Client: The target is the NAD-dependent 6-phosphogluconate dehydrogenase (gndA) of Haloferax volcanii, and the site is a patch of loops and neighbouring helices. The binder is a nanobody.

Target sequence: MQLGVIGLGRMGRIVVDRVLDAGHEVVAFDLSAEAVAAAADAGAEPADSVADLVDRLGDDKRIWLMVPAGDAVDATLDDLDPHLDGDDVVVDGGNSHFEESVRRAEACSAAYLDCGTSGGPAGAELGFSLMVGGPQWAYDELTPVFDAVATGPDGHGHMGDSGSGHYVKMVHNGVEYALMQAYGEGFELLAEGRYDLDLESVAKTWNNGAVIRSWLLELCEEAFREEGSDLGDVDDHVAGGSTGTWTVQEALEQEVPVPLIYQSLAERFGSRADDRFSRRLANRLRYGFGRHEVARKDD

Starting nanobody: QVQLVETGGGLVQPGGSLRLSCTASGFTFSKYAMNWVRQAPGKGLEWLSAISWSGGSTYYADSVKGRFTISRDNAKNTLYLQMNSLQPDDTAVYFCARTTYKENPETGYSTYSFDYWGQGTQVTVSS

Predicted complex (target, then binder):
């Protein structure tokens, strides 16, 4: 089939390359001429604008967006919408909040599929896990494209109504936070415990038959191999947290308890602060009622 | 060597119009998307508009849609912003900026960023 792709960053190029390798045709556009030229060198048909891309697609347009989340998605849809009708399909393969995807689906003249995409840059070789929300007929229509982009025939699925794709992806990332925290705590205990262990070897052994095996654990093995069991000079500051925050906010809204996800997010926030006011106060309070000696900063 | 130089700012009465220009040098202008960004007194930066490398796709912030028009002349290495129906709250320093990608290495997703900026030109809309 013929697919338009708008947004040719690293993830958008993976979509282009995989769709071309599956024998489909691609019309590609990006704000950067260099990105368009690179996609053309790979076999895509270059377009010099959104209007030009639309003109090259003909009737029943199928368009995959891989633009940065936020205003860029809305701006791209505004540029597309005068050319779209209800027989067209737009896939948002970006990393938007699910509520924005619901709003966009309601406003878009075409059928709108929100596609949560997991696998990161490894998707070039391995393919992605795709979690798709929106109209069933639009999902079914794009199955040949999802087959090309996904890791295999079970690597994509229709989750439900509009917004459900980005919603399921958001929750996946919340679970990922909790798993990362759990592995981190386990390996810390092993590192600081009573035995002198080769943590690369532990991670490898666990990932070859233990019930906690995972891609995350494979990354733990790699980290210990590259940095050593003490993690060398790797800092304990953990950045990010937006999708984990979204997961916790949704859980609070729905009154669904997610204590492990809550705690993992709190641990990330705590990692960013030194000299915590709460600890200083707790230390001072020990003197106030227990007469314990208070450690002072000048000690 | 990359230079972006804004001109065309000044004082204008409410309801008036101005045309800003940004002359680029030191890079192949026609290969890059370009932007206008402003900073009002005591405020942060506000993105206003973007234009694709060819000039074929244009984008606007809601605050300026219908009033401002971005355009470019790749033969002259010049970016333009036509500003109509100016109001006192349009008073700001206006910058042109070149688009670049900034990739998140963990997720592979990119964000748009600005790697080079002009010095800015002052626009004042008298109350």
């Amino acid at each position: 089939m013929q697919l338009g792709v708008i947004g040719l960053g690293r993830m958008g190029r993976i979509v282009v390359d995989r769709v071309l390798d599956a024998g489909h045709e691609v019309v590609a556009f990006d704000l950067s001429a260099e990105a368009v030229a690179a996609a053309a060198d790979a076999g895509a048909e270059p377009a010099d604008s959104v209007a030009d891309l639309v003109d090259r697609l003909g009737d029943d347009k199928r368009i995959w967006l891989m633009v940065p989340a936020g205003d860029a998605v809305d701006a791209t849809l505004d540029d597309l919408d005068p050319h779209l009708d209800g027989d067209d399909v737009v896939v948002d393969g970006g990393n938007s909040h699910f509520e924005e995807s619901v709003r966009r689906a309601e406003a878009c003249s075409a059928a709108y599929l929100d596609c949560g995409t997991s696998g990161g840059p490894a998707g070039a070789e391995l393919g992605f896990s795709l979690m798709v929300g929106g109209p069933q007929w639009a999902y079914d229509e794009l199955t040949p494209v999802f087959d090309a982009v996904a890791t295999g025939p079970d690597g994509h699925g229709h989750m439900g109504d509009s917004g459900s794709g980005h919603y399921v992806k958001m929750v996946h990332n919340g679970v990922e936070y909790a798993l990362m925290q759990a592995y981190g705590e386990g390996f810390e205990l092993l590192a600081e415990g009573r035995y002198d262990l080769d943590l690369e070897s532990v991670a490898k052994t666990w990932n070859n038959g233990a019930v906690i095996r995972s891609w995350l654990l494979e990354l733990c093995e790699e980290a210990f191999r590259e940095e050593g069991s003490d993690l060398g000079d790797v800092d304990d500051h953990v950045a990010g947290g937006s999708t984990g925050t979204w997961t916790v906010q949704e859980a609070l809204e729905q009154e669904v308890p997610v204590p492990l996800i809550y705690q993992s997010l709190a641990e990330r926030f705590g990692s960013r602060a030194d000299d915590r006011f709460s600890r200083r106060l707790a230390n001072r309070l020990r003197y106030g009622f227990g007469r314990h000696e208070v450690a002072r900063k000048d000690d | 060597q990359v230079q972006l130089v804004e001109t065309g700012g000044g004082l204008v009465q409410p309801g008036g119009s101005l045309r800003l220009s940004c002359t680029a040098s030191g890079f192949t202008f026609s290969k890059y998307a370009m932007n206008w960004v402003r900073q009002a007194p005591g405020k942060g930066l506000e993105w206003l508009s973007a234009i694709s490398w060819s000039g074929g796709s244009t984008y606007y912030a809601d605050s300026v849609k219908g009033r401002f028009t971005i355009s470019r002349d790749n033969a002259k290495n010049t970016l333009y912003l036509q500003m109509n129906s100016l109001q006192p709250d349009d008073t700001a320093v206006y910058f042109c900026a070149r688009t670049t990608y900034k990739e998140n290495p963990e997720t592979g997703y990119s964000t748009y960023s600005f790697d080079y900026w002009g010095q800015g030109t002052q626009v004042t809309v008298s109350s």

How do they meet?

Consultant: All structures and binding effects here are computed predictions, not laboratory measurements. Numbering runs sequentially along each chain, without an antibody scheme. The binder's CDR1 and CDR2 loops lie against target F29 to A33, with CDR2 also reaching target D48 and D79. CDR3 extends toward target R10, M11 and P68.

Client: What about A50->R/T111->Y/Y116->S? Binder T111 grazes target P68, while A50 and Y116 have no lasting contact.

Consultant: This variant is a poorer predicted binder, so the start remains the working design. R50 only brushes target L31, and Y111 still just grazes P68. The larger side chains seem to add little packing, though no single substitution can be blamed.

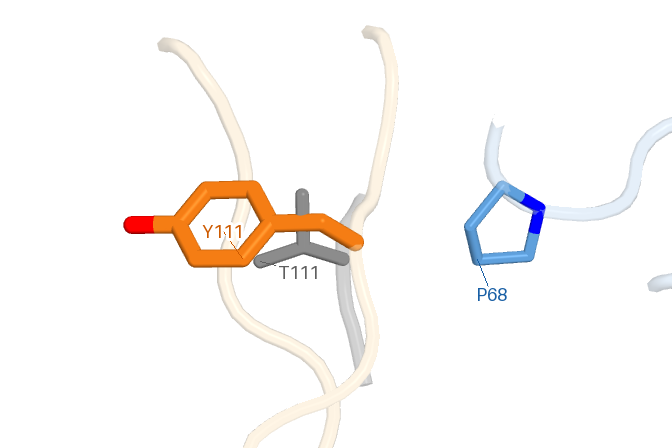
T111->Y beside target P68, with the old side chain gray, the new one orange and the target blue. These views use one predicted model apiece and draw its polar contacts as dashes; the description keeps to bonds found in a majority of the models.

Client: And Y109->W? The CDR3 tyrosine rests against target M11, M66, G94 and N95 and hydrogen-bonds to the G93 backbone.

Consultant: It comes out slightly behind in the prediction, so tyrosine stays. Tryptophan keeps M11, M66 and G94 and reaches target T117, but gives up N95 and the hydrogen bond. The pocket probably suits a ring tipped with a hydroxyl.

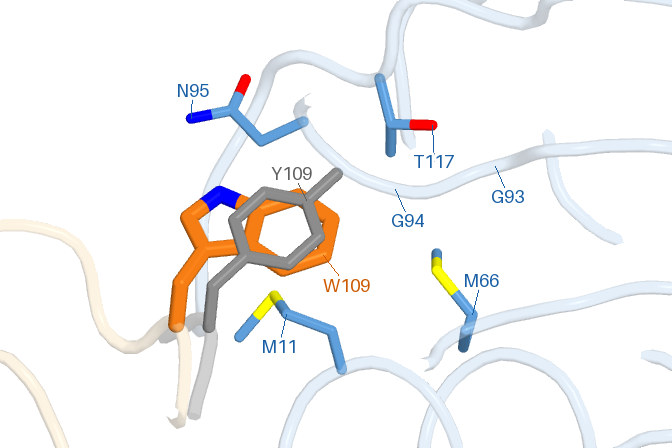
Y109->W among target M11, M66, G93, G94, N95 and T117.

Client: What does K31->Y do in CDR1? The lysine lies against target A33, and their backbones share a hydrogen bond.

Consultant: Predicted binding is essentially unchanged, and lysine is retained. Tyrosine makes the same contacts, as one might expect when the hydrogen bond needs no particular side chain.

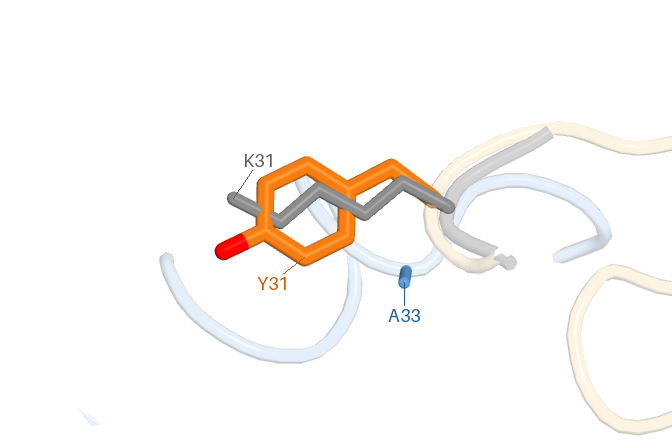
K31->Y next to target A33.

Client: How about A50->R/Y101->W? Binder A50 has no regular partner, while Y101 in CDR3 touches and hydrogen-bonds to target D30.

Consultant: The pair is predicted to destabilize the complex greatly and is dropped. R50 meets target L31, but W101 holds no steady contact, and binder Y109 loses target M66. Tryptophan may fit poorly beside D30, although the arginine could share the blame.

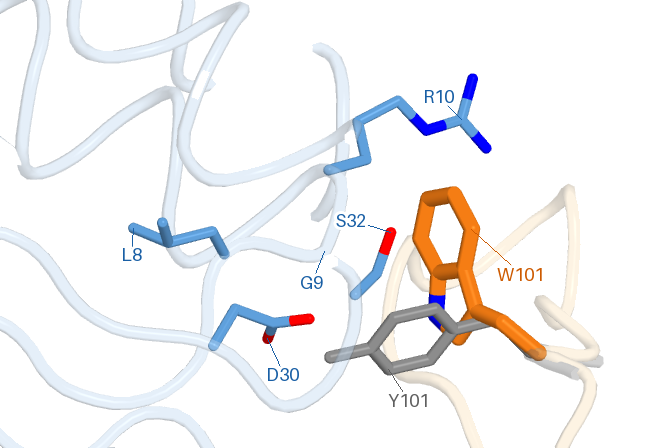
Y101->W near target G9, R10, D30 and S32.

Client: And S110->V? This CDR3 serine lightly touches target G9 and P68.

Consultant: The variant is a better predicted binder and becomes the working design. Valine brushes the same residues, plus target R10. Contacts this light explain little, but a nonpolar side chain plausibly suits a glycine and proline surface better than a hydroxyl does.

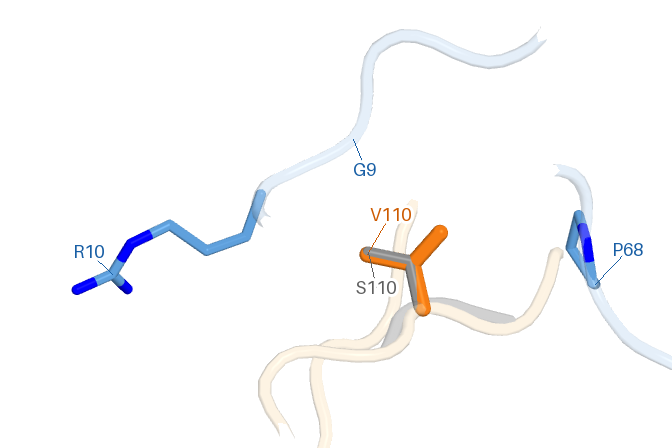
S110->V with target G9, R10 and P68.

Client: From there, A50->L/V110->I? The alanine is still without a partner, and the valine has only those light contacts.

Consultant: This comes out slightly ahead in the prediction, and both substitutions carry forward. L50 settles against target L31, and I110 against G9 and P68. Elsewhere, binder S54 gains packing with target D48, and Y101 bonds to the target S32 backbone. Binder S52 loses target F29, while W53 loses its backbone bond to L31 and Y59 its packing there. Fuller hydrophobic contact may narrowly outweigh those losses.

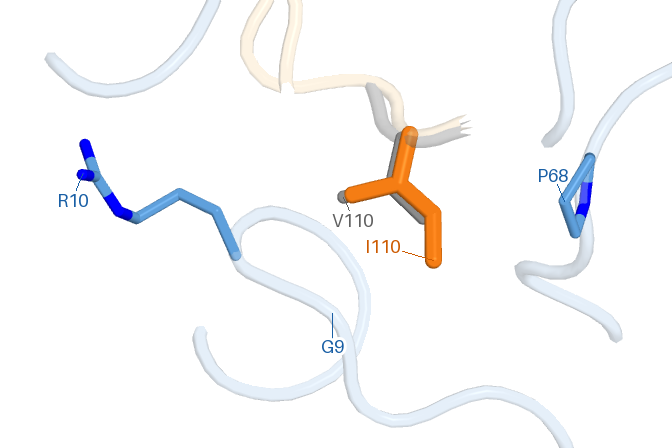
V110->I beside target G9, R10 and P68.

Client: What about Y101->F? The tyrosine now sits against target D30 and S32, hydrogen-bonding to D30 and the S32 backbone.

Consultant: It is predicted to destabilize the complex, so it is set aside. Phenylalanine contacts target L31 and S32 but makes neither bond. Binder E103 also loses its salt bridge to target R10, and binder S57 its bond to the target V50 backbone. The hydroxyl appears useful at this polar spot.

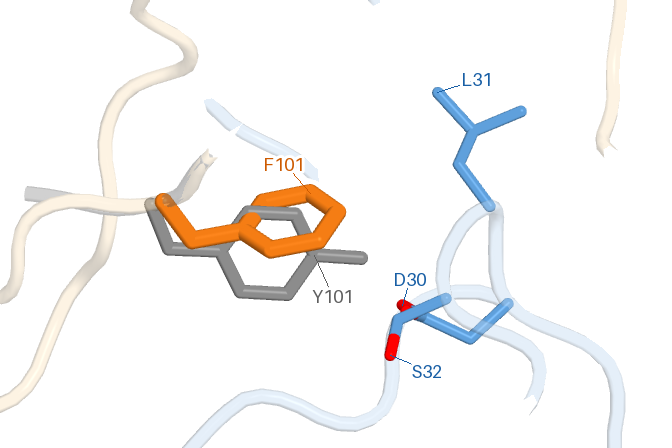
Y101->F with target D30, L31 and S32.

Client: And K102->T/I110->V? Binder K102 has no persistent contact, and I110 rests on target G9 and P68.

Consultant: That gives a slightly poorer predicted binder, and the working design stands. T102 finds no partner either, and valine holds only P68. The shorter reach may account for the slip, though the substitutions are not separated.

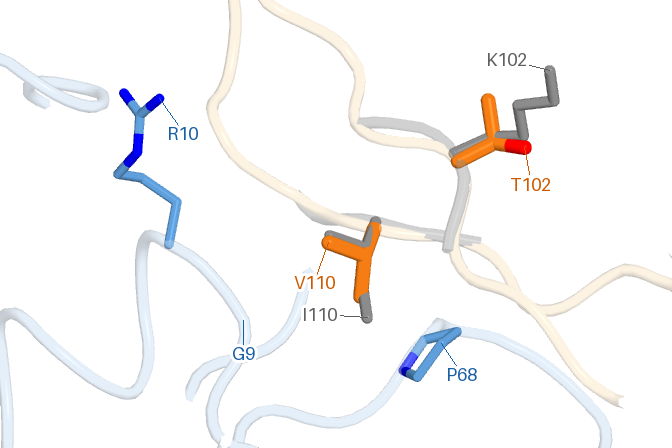
K102->T/I110->V, with target G9, R10 and P68.

Client: What of S113->T/Y116->S? Neither CDR3 residue engages the target consistently.

Consultant: In the prediction it comes out slightly behind, and it is not kept. Neither replacement engages the target, so the contacts offer no explanation.

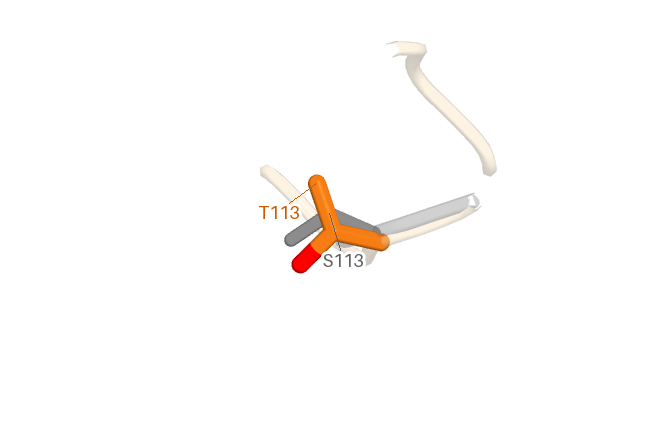
S113->T, with no target residue near enough to draw.

Client: How does I110->M/S113->T/Y116->V fare? Of these, only I110 has steady contacts, with target G9 and P68.

Consultant: It is a poorer predicted binder and is discarded. Methionine keeps G9 but loses P68, while T113 and V116 stay uninvolved. A branched side chain may span that surface better than a flexible, unbranched one, but the other substitutions could matter too.

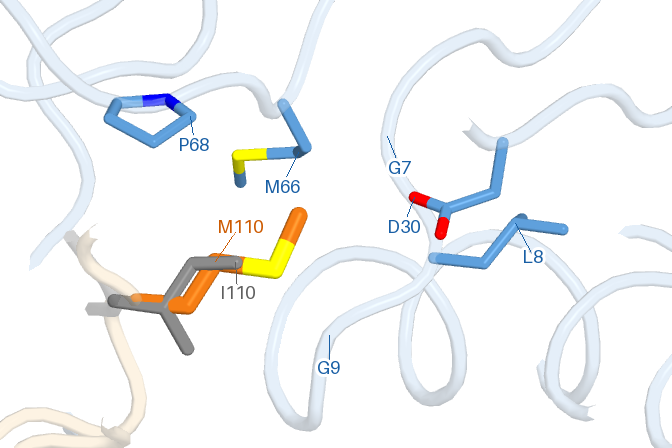
I110->M near target G9, D30, M66 and P68.

Client: And A33->S/T99->L/Y101->F? Binder A33 touches target L31, T99 has no stable contact, and Y101 bonds to target D30 and S32.

Consultant: The prediction is about level, leaving the working design in place. All three new side chains lie against L31, and S33 also bonds to its backbone. F101 lacks the tyrosine's bonds, but binder W53 gains target F29 and V36, and binder E106 forms a salt bridge with target R268. The added contacts may offset the cost of Y101->F.

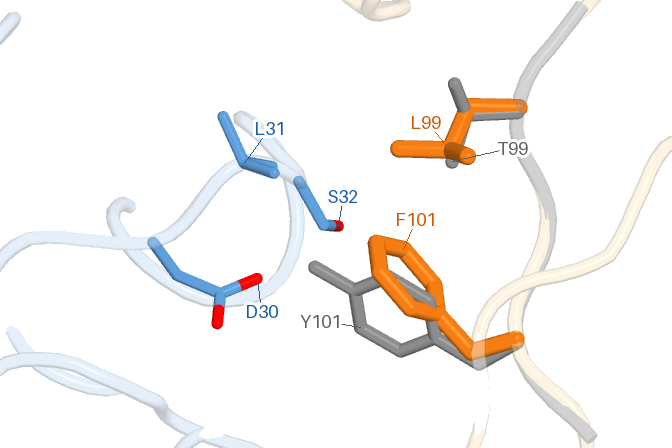
T99->L/Y101->F beside target D30, L31 and S32.

Client: What about Y59->W/T99->L/S113->T? Y59 in CDR2 contacts target A75 and D79, hydrogen-bonding to the latter. The other two lack steady partners.

Consultant: Together they are predicted to stabilize the complex slightly, and this becomes the working design. W59 covers target L31 and A75 and bonds to the A75 backbone in place of D79. L99 also reaches L31, while binder L50 loses it, and T113 makes no steady contact. Enclosing that leucine with nonpolar groups is a likely benefit, though the credit belongs to the set.

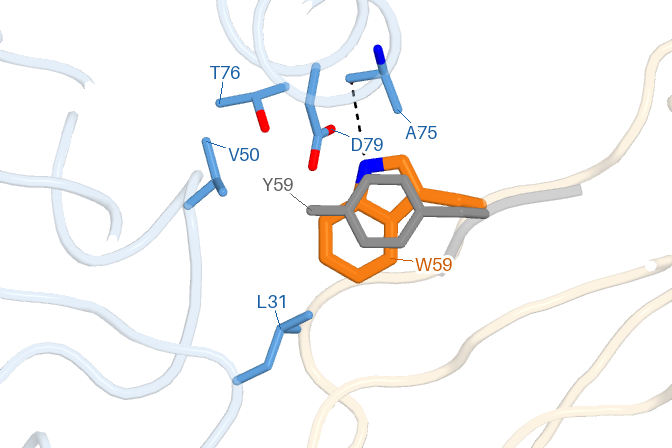
Y59->W among target L31, V50, A75, T76 and D79.

Client: And W53->F? This CDR2 tryptophan lies across target L31, S32, A33 and D48 and bonds to the D30 backbone.

Consultant: Predicted binding hardly moves, and tryptophan stays. Phenylalanine forfeits the hydrogen bond but keeps the packing and adds target F29 and V36, apparently an even trade.

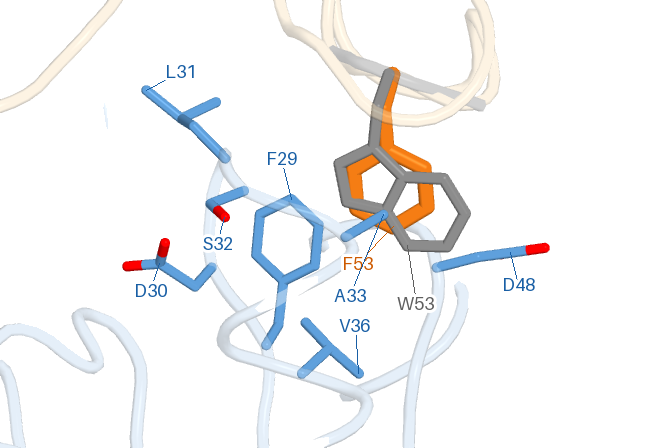
W53->F with target F29 to A33, V36 and D48.

Client: What happens with Y101->F/I110->R/Y116->V? Y101 bonds to target D30 and S32, I110 covers target G9 and P68, and Y116 has no regular contact.

Consultant: It roughly ties with the working design in the prediction and is not adopted. F101 only skims target D30 to S32. R110 keeps G9, loses P68 and forms a salt bridge with D30, while V116 stays uninvolved. Arginine may compensate by giving that carboxylate a new partner.

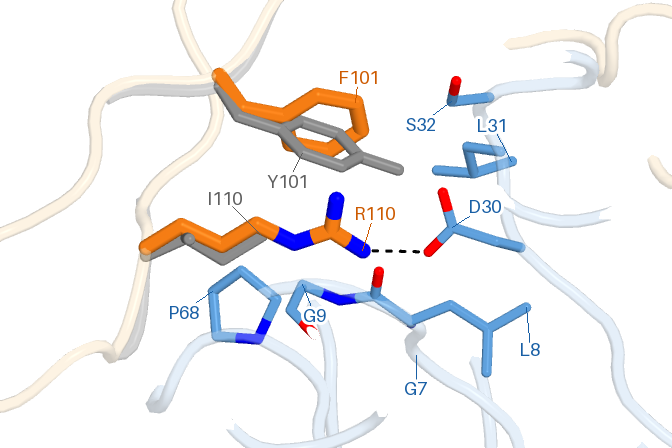
Y101->F/I110->R near target G9, D30, L31, S32 and P68.

Client: And L99->T/I110->V/Y116->V? L99 touches target L31, I110 touches target G9 and P68, and Y116 again has no partner.

Consultant: There is no appreciable change in predicted binding, so the working design holds. T99 loses L31, V110 retains only P68, and V116 adds no contact. Binder Y101 gains target G9 but loses D30 and both hydrogen bonds. The contacts do not explain why these losses cost so little.

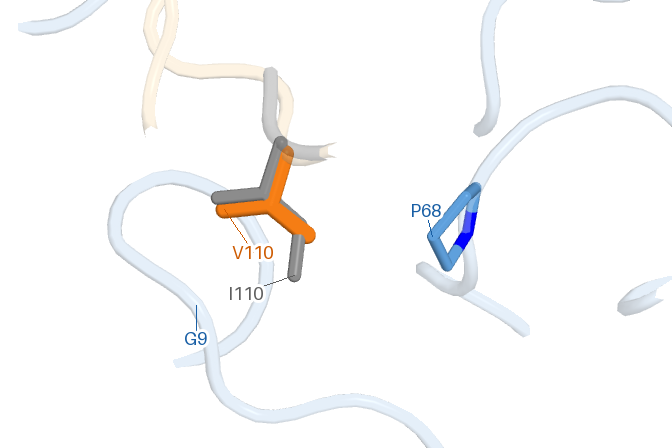
I110->V beside target G9 and P68.

Client: Which design is best overall?

Consultant: The one carrying A50->L/Y59->W/T99->L/S110->I/S113->T. It is a far better predicted binder than the start, and its interface is modelled with confidence.

Its sequence is: QVQLVETGGGLVQPGGSLRLSCTASGFTFSKYAMNWVRQAPGKGLEWLSLISWSGGSTWYADSVKGRFTISRDNAKNTLYLQMNSLQPDDTAVYFCARLTYKENPETGYITYTFDYWGQGTQVTVSS

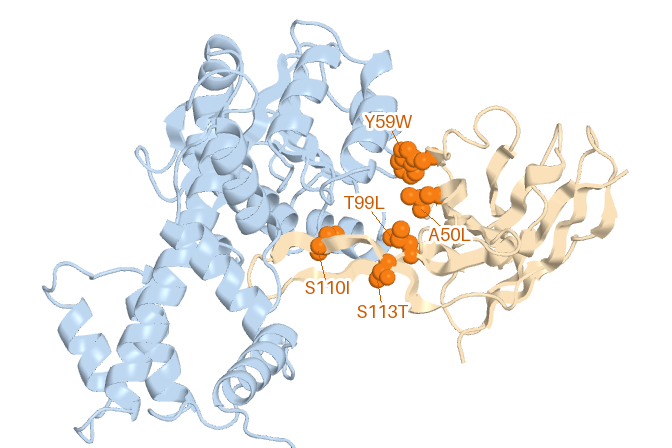
The whole final complex, with the target pale blue, the binder pale orange and side chains that differ from the start as orange spheres.

Client: What does this target want from a binder?

Consultant: The predictions favor nonpolar cover around target L31, supplied by binder A33, W53, W59, L99 and Y112, with phenylalanine serving about equally at 53. They also favor a branched hydrophobic side chain at binder 110, against target G9 and P68. Valine improves on serine there, and isoleucine may be a little better still.

Polar contacts surround this core. Binder K31, S54 and S57 bond to the target backbone, and binder E103 pairs with target R10. Tyrosine is preferred at binder 109, where it bonds to target G93, and at 101, beside target D30 and S32, although other substitutions can make up for phenylalanine at 101.

The predictions argue against removing that hydroxyl alone and, mildly, against tryptophan at 109. Arginine at 50, tryptophan at 101 and methionine at 110 also look best avoided, though each appears only alongside other substitutions.